The target is a bacterial bleomycin resistance protein, a member of a family that protects cells by sequestering the antibiotic. The site considered here consists mainly of a helix and the loop that follows it.

Target sequence: MIKKSIPQLPSLDLLKSKKFYEEKLGFKTLKEYDDILLLEKDGFELHLWLCDDPSIPQNSSVYYHVDSIDSMYADYNNKGIVHKNAHLSDKPWGMREFYVLDLDGNLLKFGKTIEN

The starting design is a minibinder of 94 residues: GALDGYEVVIVVIDNEDGKIVAYGNAYDEEDNDQLIARAELVGDEVEVIKLANYPYAKEEVIEIKESEASDDVKELIEEVKKAIKEYLEKKKAQ

Modelled complex:
Amino acid sequence: MIKKSIPQLPSLDLLKSKKFYEEKLGFKTLKEYDDILLLEKDGFELHLWLCDDPSIPQNSSVYYHVDSIDSMYADYNNKGIVHKNAHLSDKPWGMREFYVLDLDGNLLKFGKTIEN
Amino acid sequence: GALDGYEVVIVVIDNEDGKIVAYGNAYDEEDNDQLIARAELVGDEVEVIKLANYPYAKEEVIEIKESEASDDVKELIEEVKKAIKEYLEKKKAQ
């Protein structure tokens, strides 16, 4: 039985990523190591590992299901971090979504099921 | 107009609290800047709630007072107000 799933994303600079994730995305730091940063938001862990290949973040992503997507969009949009091409909208696959790019090009997707 | 050379994206949210809010985003690709305007419907009037500029690299925000808005910011304000009015007309037609 799988008990927990923890996303692993690359970071080109853990100190810059820490600042971005704490100040813009609202994560908290659980632990810092030389080559990995352990973050948490809303009880869910996210780990950033130190990477030296810029192409890896640009092809990495995570998808979050969220409760209050309109409020989260408002918060992130007010901070200027919503992806230019991925502002909040209803998608044909039944999800209301917006995306954020982090400093290194990791794509963080946020979605909520459209309920009528 | 003053937003020539910008890519403009406007999102209208009719949220659960009954508030209608418009988020205007104007991207100036030459300067890598993003202008933000947020307006909401309060009674029968559309009010500006937030204006900001996010310079290149998005590491800081510069808040803008409406009384000090440049022409491009003023035009973005008009676009978000227009979006709320168009949303209300569309909602009434349903």

The binder lays its β-strands across this site. Its Val11, Ile13 and Tyr23 gather around Tyr73 of the target helix, while its Asn25 and Lys50 meet target Asn77 and Asn78, respectively. Binder Tyr54 lies at the end of the helix, and binder Glu7, Val9, Tyr27 and Glu29 face the target loop that carries Lys84 and His87. Each step makes one change to the running best and is compared with it. All structures and binding effects are computed, and none has been measured experimentally.

The first step, Y27N, replaces a tyrosine on the binder's second strand that rests against target Lys84 and hydrogen-bonds to target His87. Predicted binding is much weaker. The variant cannot be placed reliably on the target, probably because asparagine, although able to form hydrogen bonds, has neither the reach nor the broad surface of the ring.

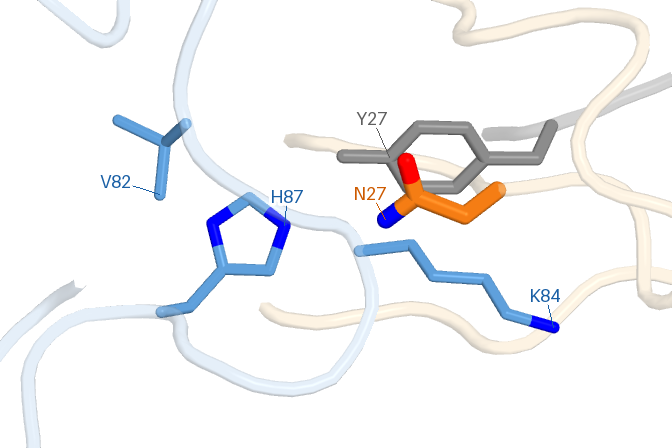
Y27N near target Val82, Lys84 and His87, with the old side chain in gray, the new one in orange and target residues in blue. Each close-up shows one of several predicted models, with close polar atoms joined by dashes; some don't hold up in repeat predictions, and the text doesn't count them.

Y23K alters another tyrosine on the same strand, one that covers Tyr73 and Ala74 of the target helix. The change greatly reduces predicted binding and leaves no dependable model of the complex. An aromatic ring and a methyl group make a largely nonpolar patch, which a flexible, charged lysine is likely to cover poorly.

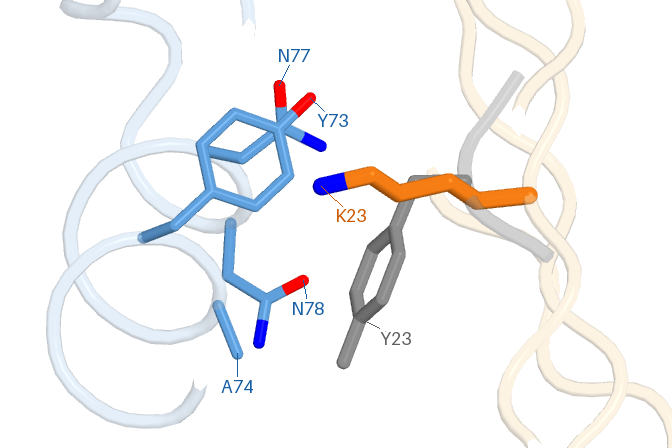
Y23K laid onto the earlier design's pose, beside target Tyr73, Ala74, Asn77 and Asn78.

On the binder's first strand, E7L replaces a glutamate that lies along target Lys84 and forms a salt bridge with it. Predicted binding falls sharply, and the binder's position becomes uncertain. Leucine could in principle contact the hydrocarbon part of the lysine, but it cannot pair with the charge, which suggests that the salt bridge matters.

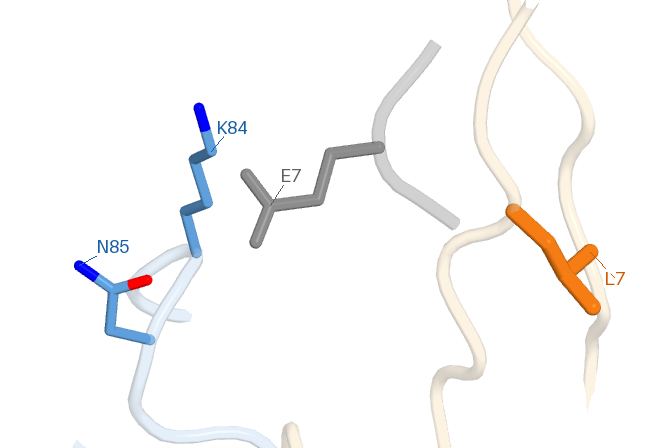
E7L laid onto the earlier design's pose, with target Lys84 and Asn85.

Y27E returns to the binder tyrosine that spans target Lys84 and His87. Predicted binding is far weaker, with no well-defined arrangement of the two proteins. A carboxylate might seem suited to the nearby lysine, but the losses with both asparagine and glutamate imply that polarity or charge cannot substitute for the ring and its well-placed hydroxyl.

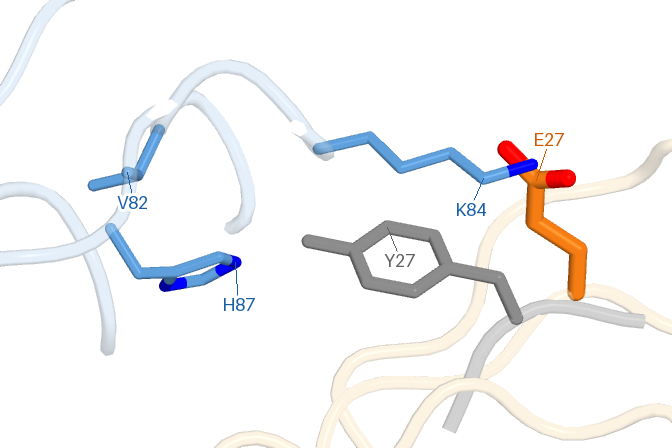
Y27E superimposed on the earlier design's pose, with target Val82, Lys84 and His87.

K50H concerns the binder's fourth strand, where Lys50 leans against target Asn78. Predicted binding is reduced. Histidine keeps the contact and even adds a hydrogen bond to Asn78, so the contacts do not explain the result. The length of lysine or its positive charge may contribute something that a mostly neutral ring does not.

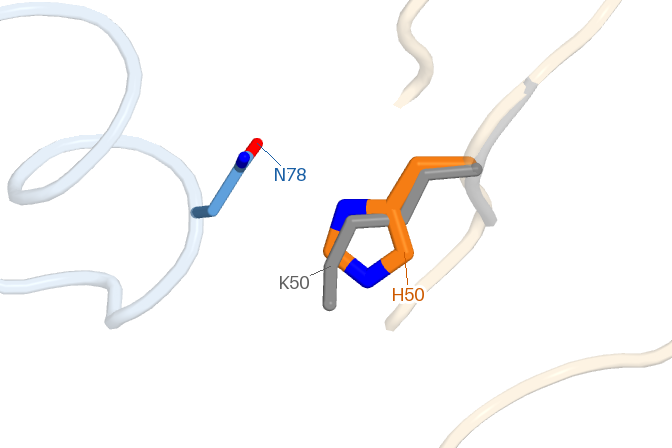
K50H beside target Asn78.

Q34S shortens a glutamine on the binder's third strand that only grazes target Asn77 and Gly80. The result is a large loss of predicted binding, and the variant has no reliable placement. Such slight contacts hardly account for this; the longer side chain may instead help to organize its neighbors on the sheet.

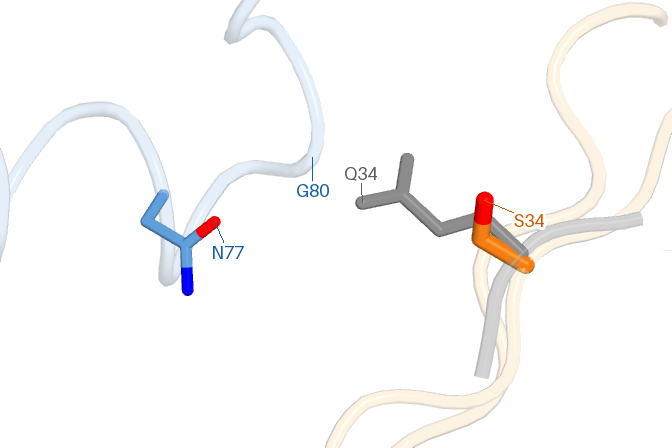
Q34S laid onto the earlier design's pose, near target Asn77 and Gly80.

R38E reverses the charge of another third-strand residue, an arginine in marginal contact with target Asn78. Predicted binding is stronger, and this variant replaces the starting design as the running best. The new Glu38 forms a hydrogen bond to Asn78. A carboxylate is a good acceptor for an asparagine amide, and the shorter side chain may also fit more comfortably here.

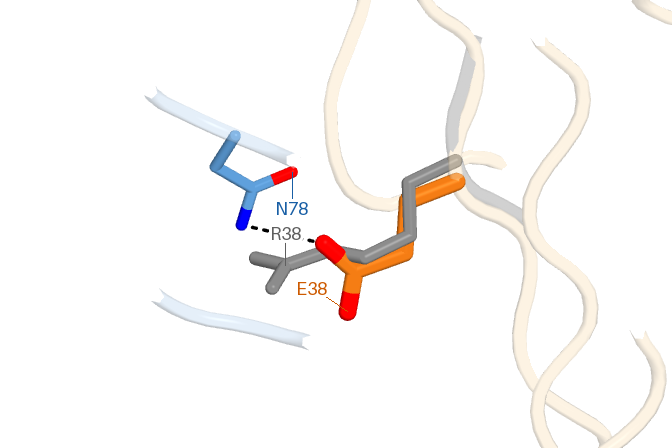
R38E next to target Asn78.

With Glu38 in place, I36V trims a methyl group from a third-strand isoleucine that brushes target Asn77, Asn78 and Gly80. Predicted binding is essentially unchanged, and the running best keeps isoleucine. Valine retains a light touch on Asn77, while binder Tyr54 regains a hydrogen bond to the backbone of target Asn78 and binder Val61 loses contact with target Lys79. Either branched, nonpolar residue appears adequate.

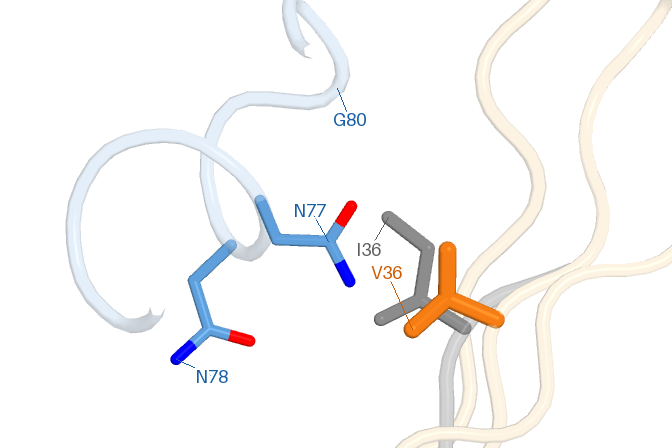
I36V with target Asn77, Asn78 and Gly80.

E7W puts tryptophan in place of the binder glutamate that pairs with target Lys84. Predicted binding is greatly reduced. The indole only skims target Lys84 and Asn85, and binder Tyr54 loses its contact with target Lys79. As with leucine, a nonpolar surface seems unable to make up for the missing charge pair.

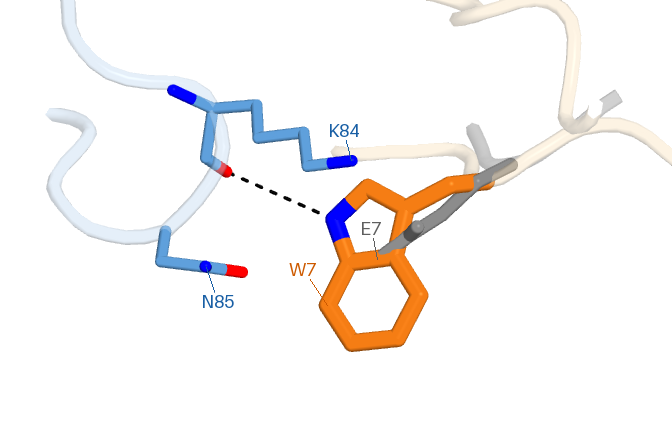
E7W near target Lys84 and Asn85.

E29L changes a binder loop glutamate that formed a salt bridge with target Lys84 in the starting design but has no persistent contact in the running best. Predicted binding is much weaker. Leucine makes no steady contact either, and the binder shifts on the target. Direct contacts leave this unexplained, although the acid may support the loop's conformation or attract Lys84 from a distance.

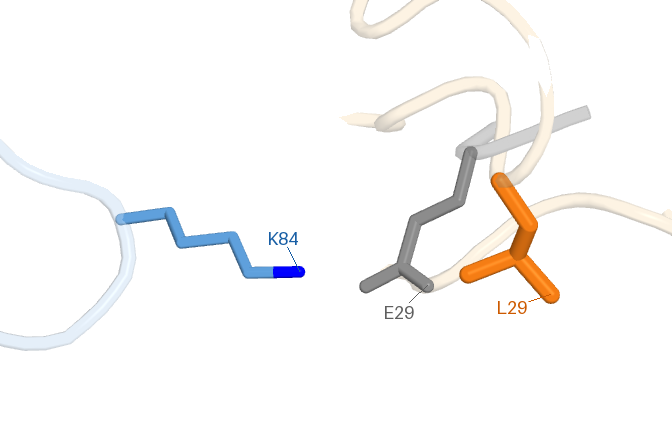
E29L shown with target Lys84.

I36Q introduces an amide where binder Ile36 lightly touches target Asn77, Asn78 and Gly80. Predicted binding drops steeply, and no trustworthy complex emerges. Since valine is tolerated, the likely requirement is a compact, nonpolar, β-branched side chain, a kind that favors strand structure and may hold adjacent interface residues in position.

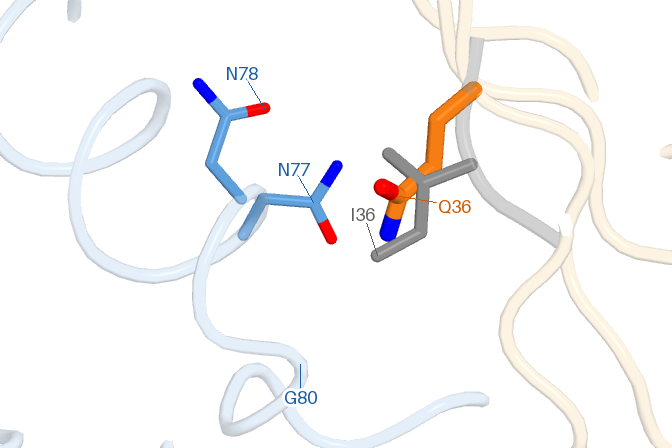
I36Q beside target Asn77, Asn78 and Gly80.

Y23R exchanges the binder tyrosine over target Tyr73 and Ala74 for arginine. The variant has far weaker predicted binding and no clear orientation on the target. Arginine can stack against aromatic rings, yet it fares as lysine does, which points to a preference for an uncharged ring on this face of the helix.

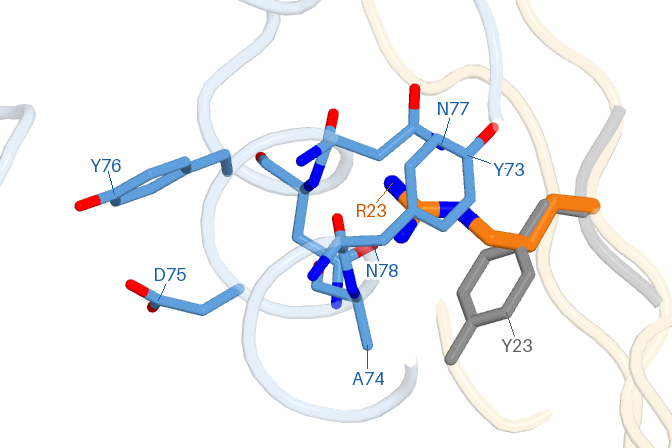
Y23R laid onto the earlier design's pose, with target Tyr73, Ala74, Asp75, Tyr76, Asn77 and Asn78.

Y54F removes the hydroxyl from a fourth-strand tyrosine that sits against target Lys79 and Gly80. Predicted binding is weaker. Phenylalanine makes no lasting contact, and the binder moves. Binder Val11 trades target Tyr73 for His87, which binder Val9 releases; binder Asn15 replaces Ile13 against target Asp70; and the backbone of binder Asp14 hydrogen-bonds to target Arg96. The hydroxyl may help to locate the ring, since Tyr54 bonds to the target backbone in some related models, though not in the running best.

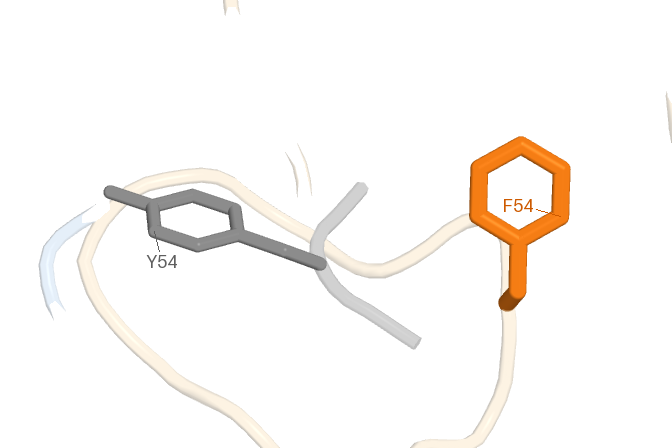
Y54F with the old binder laid onto the new pose and no target residue close enough to be drawn.

N25L replaces a second-strand asparagine that hydrogen-bonds to target Asn77 and contacts target His87. Predicted binding is strongly reduced, and the binding geometry is no longer well defined. Leucine is similar in size but has no polar group, so it would presumably leave Asn77 covered and without its partner.

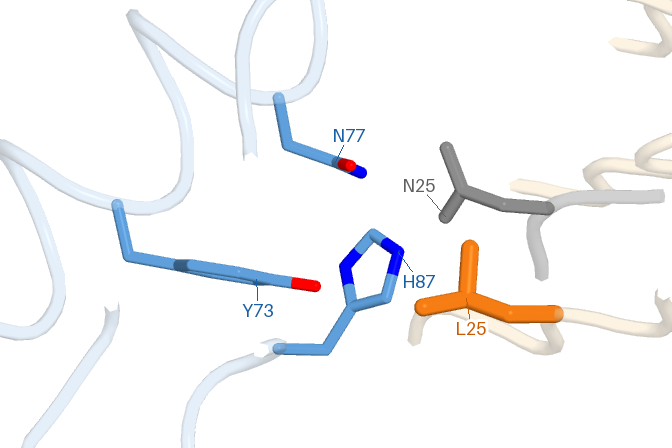
N25L among target Tyr73, Asn77 and His87.

K50E reverses the charge of the binder lysine lying against target Asn78. A large reduction in predicted binding follows, with no reliable docking arrangement. Together with the smaller loss for histidine, this suggests that a long, positive side chain is preferred. A glutamate here may also repel binder Glu38, which approaches the same asparagine.

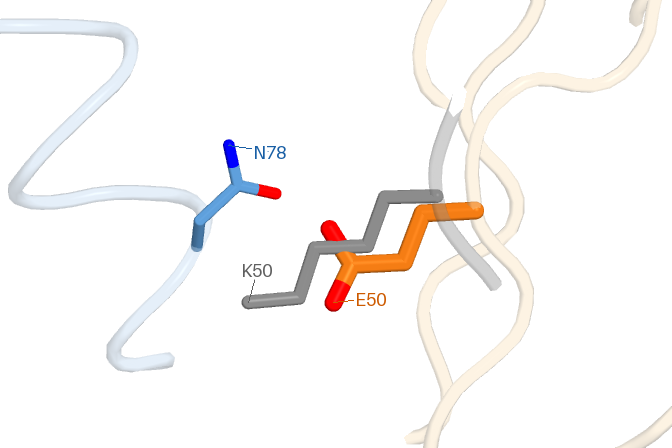
K50E next to target Asn78.

A52I enlarges a fourth-strand alanine that has no consistent contact with the target. Predicted binding is improved, and the running best becomes R38E/A52I. Ile52 reaches target Asn78, plausibly filling space that alanine leaves open, with a branched side chain well suited to a strand. Elsewhere, binder Val11 gains target His87 and Leu88, and binder Asn15 meets target Asp70. Binder Val11 and Ile13 both leave target Tyr73, and binder Glu38 loses its hydrogen bond, so the gain may reflect this wider adjustment as well.

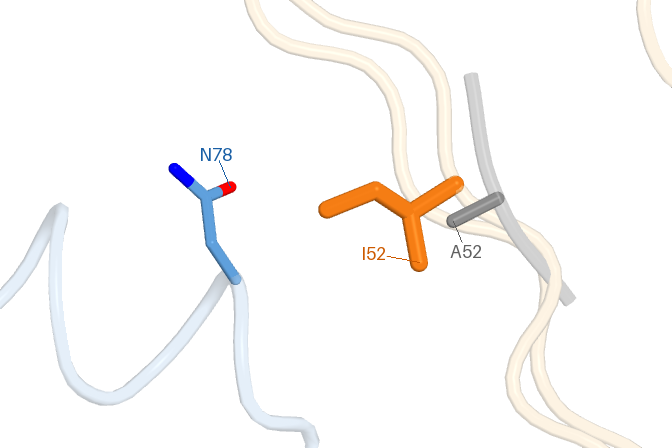
A52I beside target Asn78.

V61L lengthens a binder loop valine that just reaches target Asn78. The change strengthens predicted binding and is carried forward, giving R38E/A52I/V61L. Leu61 rests against target Lys79, binder Glu38 recovers its hydrogen bond to target Asn78, and binder Tyr54 gains contact with target Gly80. The benefit may come from better seating around the end of the helix and cannot be assigned to the leucine contact alone.

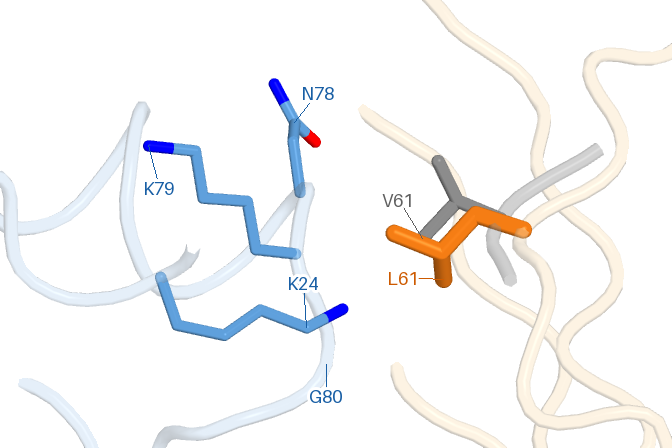
V61L with target Lys24, Asn78, Lys79 and Gly80.

Q34I places isoleucine where binder Gln34 now makes only a glancing contact with target Gly80. Predicted binding is reduced. Ile34 sits more closely against Gly80, so added contact is not sufficient for a gain. With serine also unfavorable, the position may need glutamine's combination of length and polarity, though the contacts do not show why.

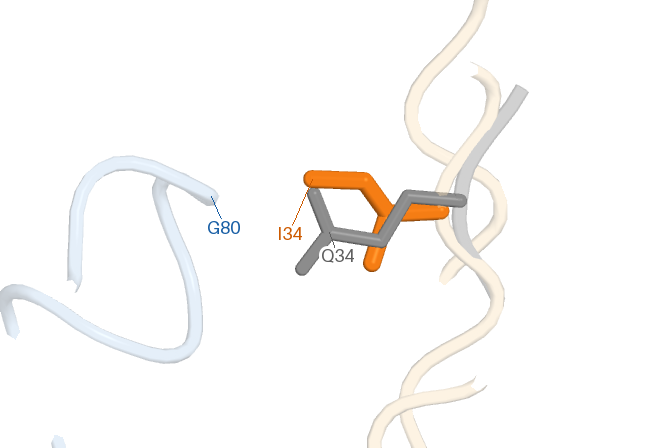
Q34I near target Gly80.

L61G removes the binder side chain that lies against target Lys79. Predicted binding stays about the same, and the running best retains leucine. Glycine has no stable contact, but binder Tyr54 gains hydrogen bonds to the backbone of target Asn78 and Lys79, and binder Val11 returns to target Tyr73. Target Asp70 loses its contact with binder Asn15 and its bond to the backbone of binder Glu16, while also escaping the like charge of that glutamate. These shifts may offset one another, and the leucine contact itself appears dispensable.

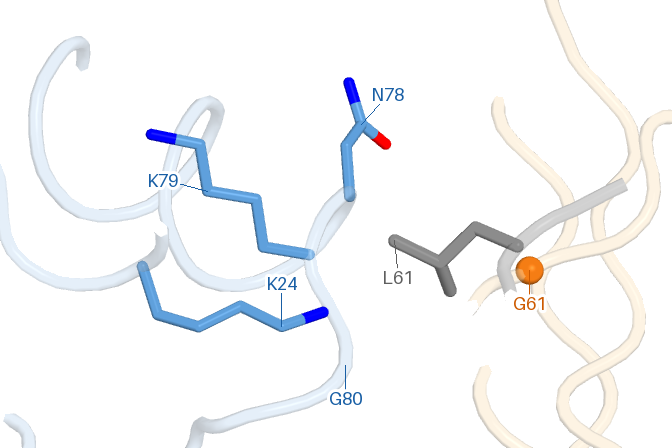
L61G with target Lys24, Asn78, Lys79 and Gly80.

The best design overall is R38E/A52I/V61L, which has a confidently modelled interface and much stronger predicted binding than the starting design.

Its sequence is: GALDGYEVVIVVIDNEDGKIVAYGNAYDEEDNDQLIAEAELVGDEVEVIKLINYPYAKEELIEIKESEASDDVKELIEEVKKAIKEYLEKKKAQ

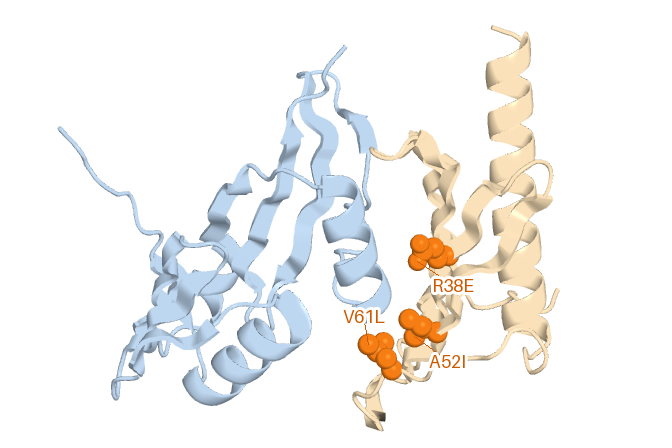
The whole final complex, with the target in pale blue, the binder in pale orange and the side chains changed by R38E/A52I/V61L as orange spheres.

Against this target, the predictions favor a sheet that combines aromatic cover with specific polar partners. On the binder, Tyr23 supplies a ring for target Tyr73 and Ala74, Tyr27 spans target Lys84 and His87, Asn25 offers an amide to target Asn77, and Glu7 provides a negative charge for target Lys84. Around target Asn78, the preferred binder residues are an acceptor at position 38, a lysine at 50 and a branched nonpolar side chain at 52, with a tyrosine at 54 beside the end of the helix. Leucine is favored over valine at binder position 61, although glycine does about as well as leucine. In the final model, binder Val9, Val11 and Ile13 together cover target His87 and Leu88, and binder Glu16 forms a salt bridge with target Lys112, but no step tests these positions.

The predictions disfavor trading binder Tyr23 or Tyr27 for the charged or small polar residues tried, making Glu7 or Asn25 nonpolar, placing an acid at position 50, and removing the hydroxyl of Tyr54. They also argue for care at binder positions that scarcely meet the target, where they favor keeping glutamate at 29, glutamine at 34 and a β-branched nonpolar residue at 36.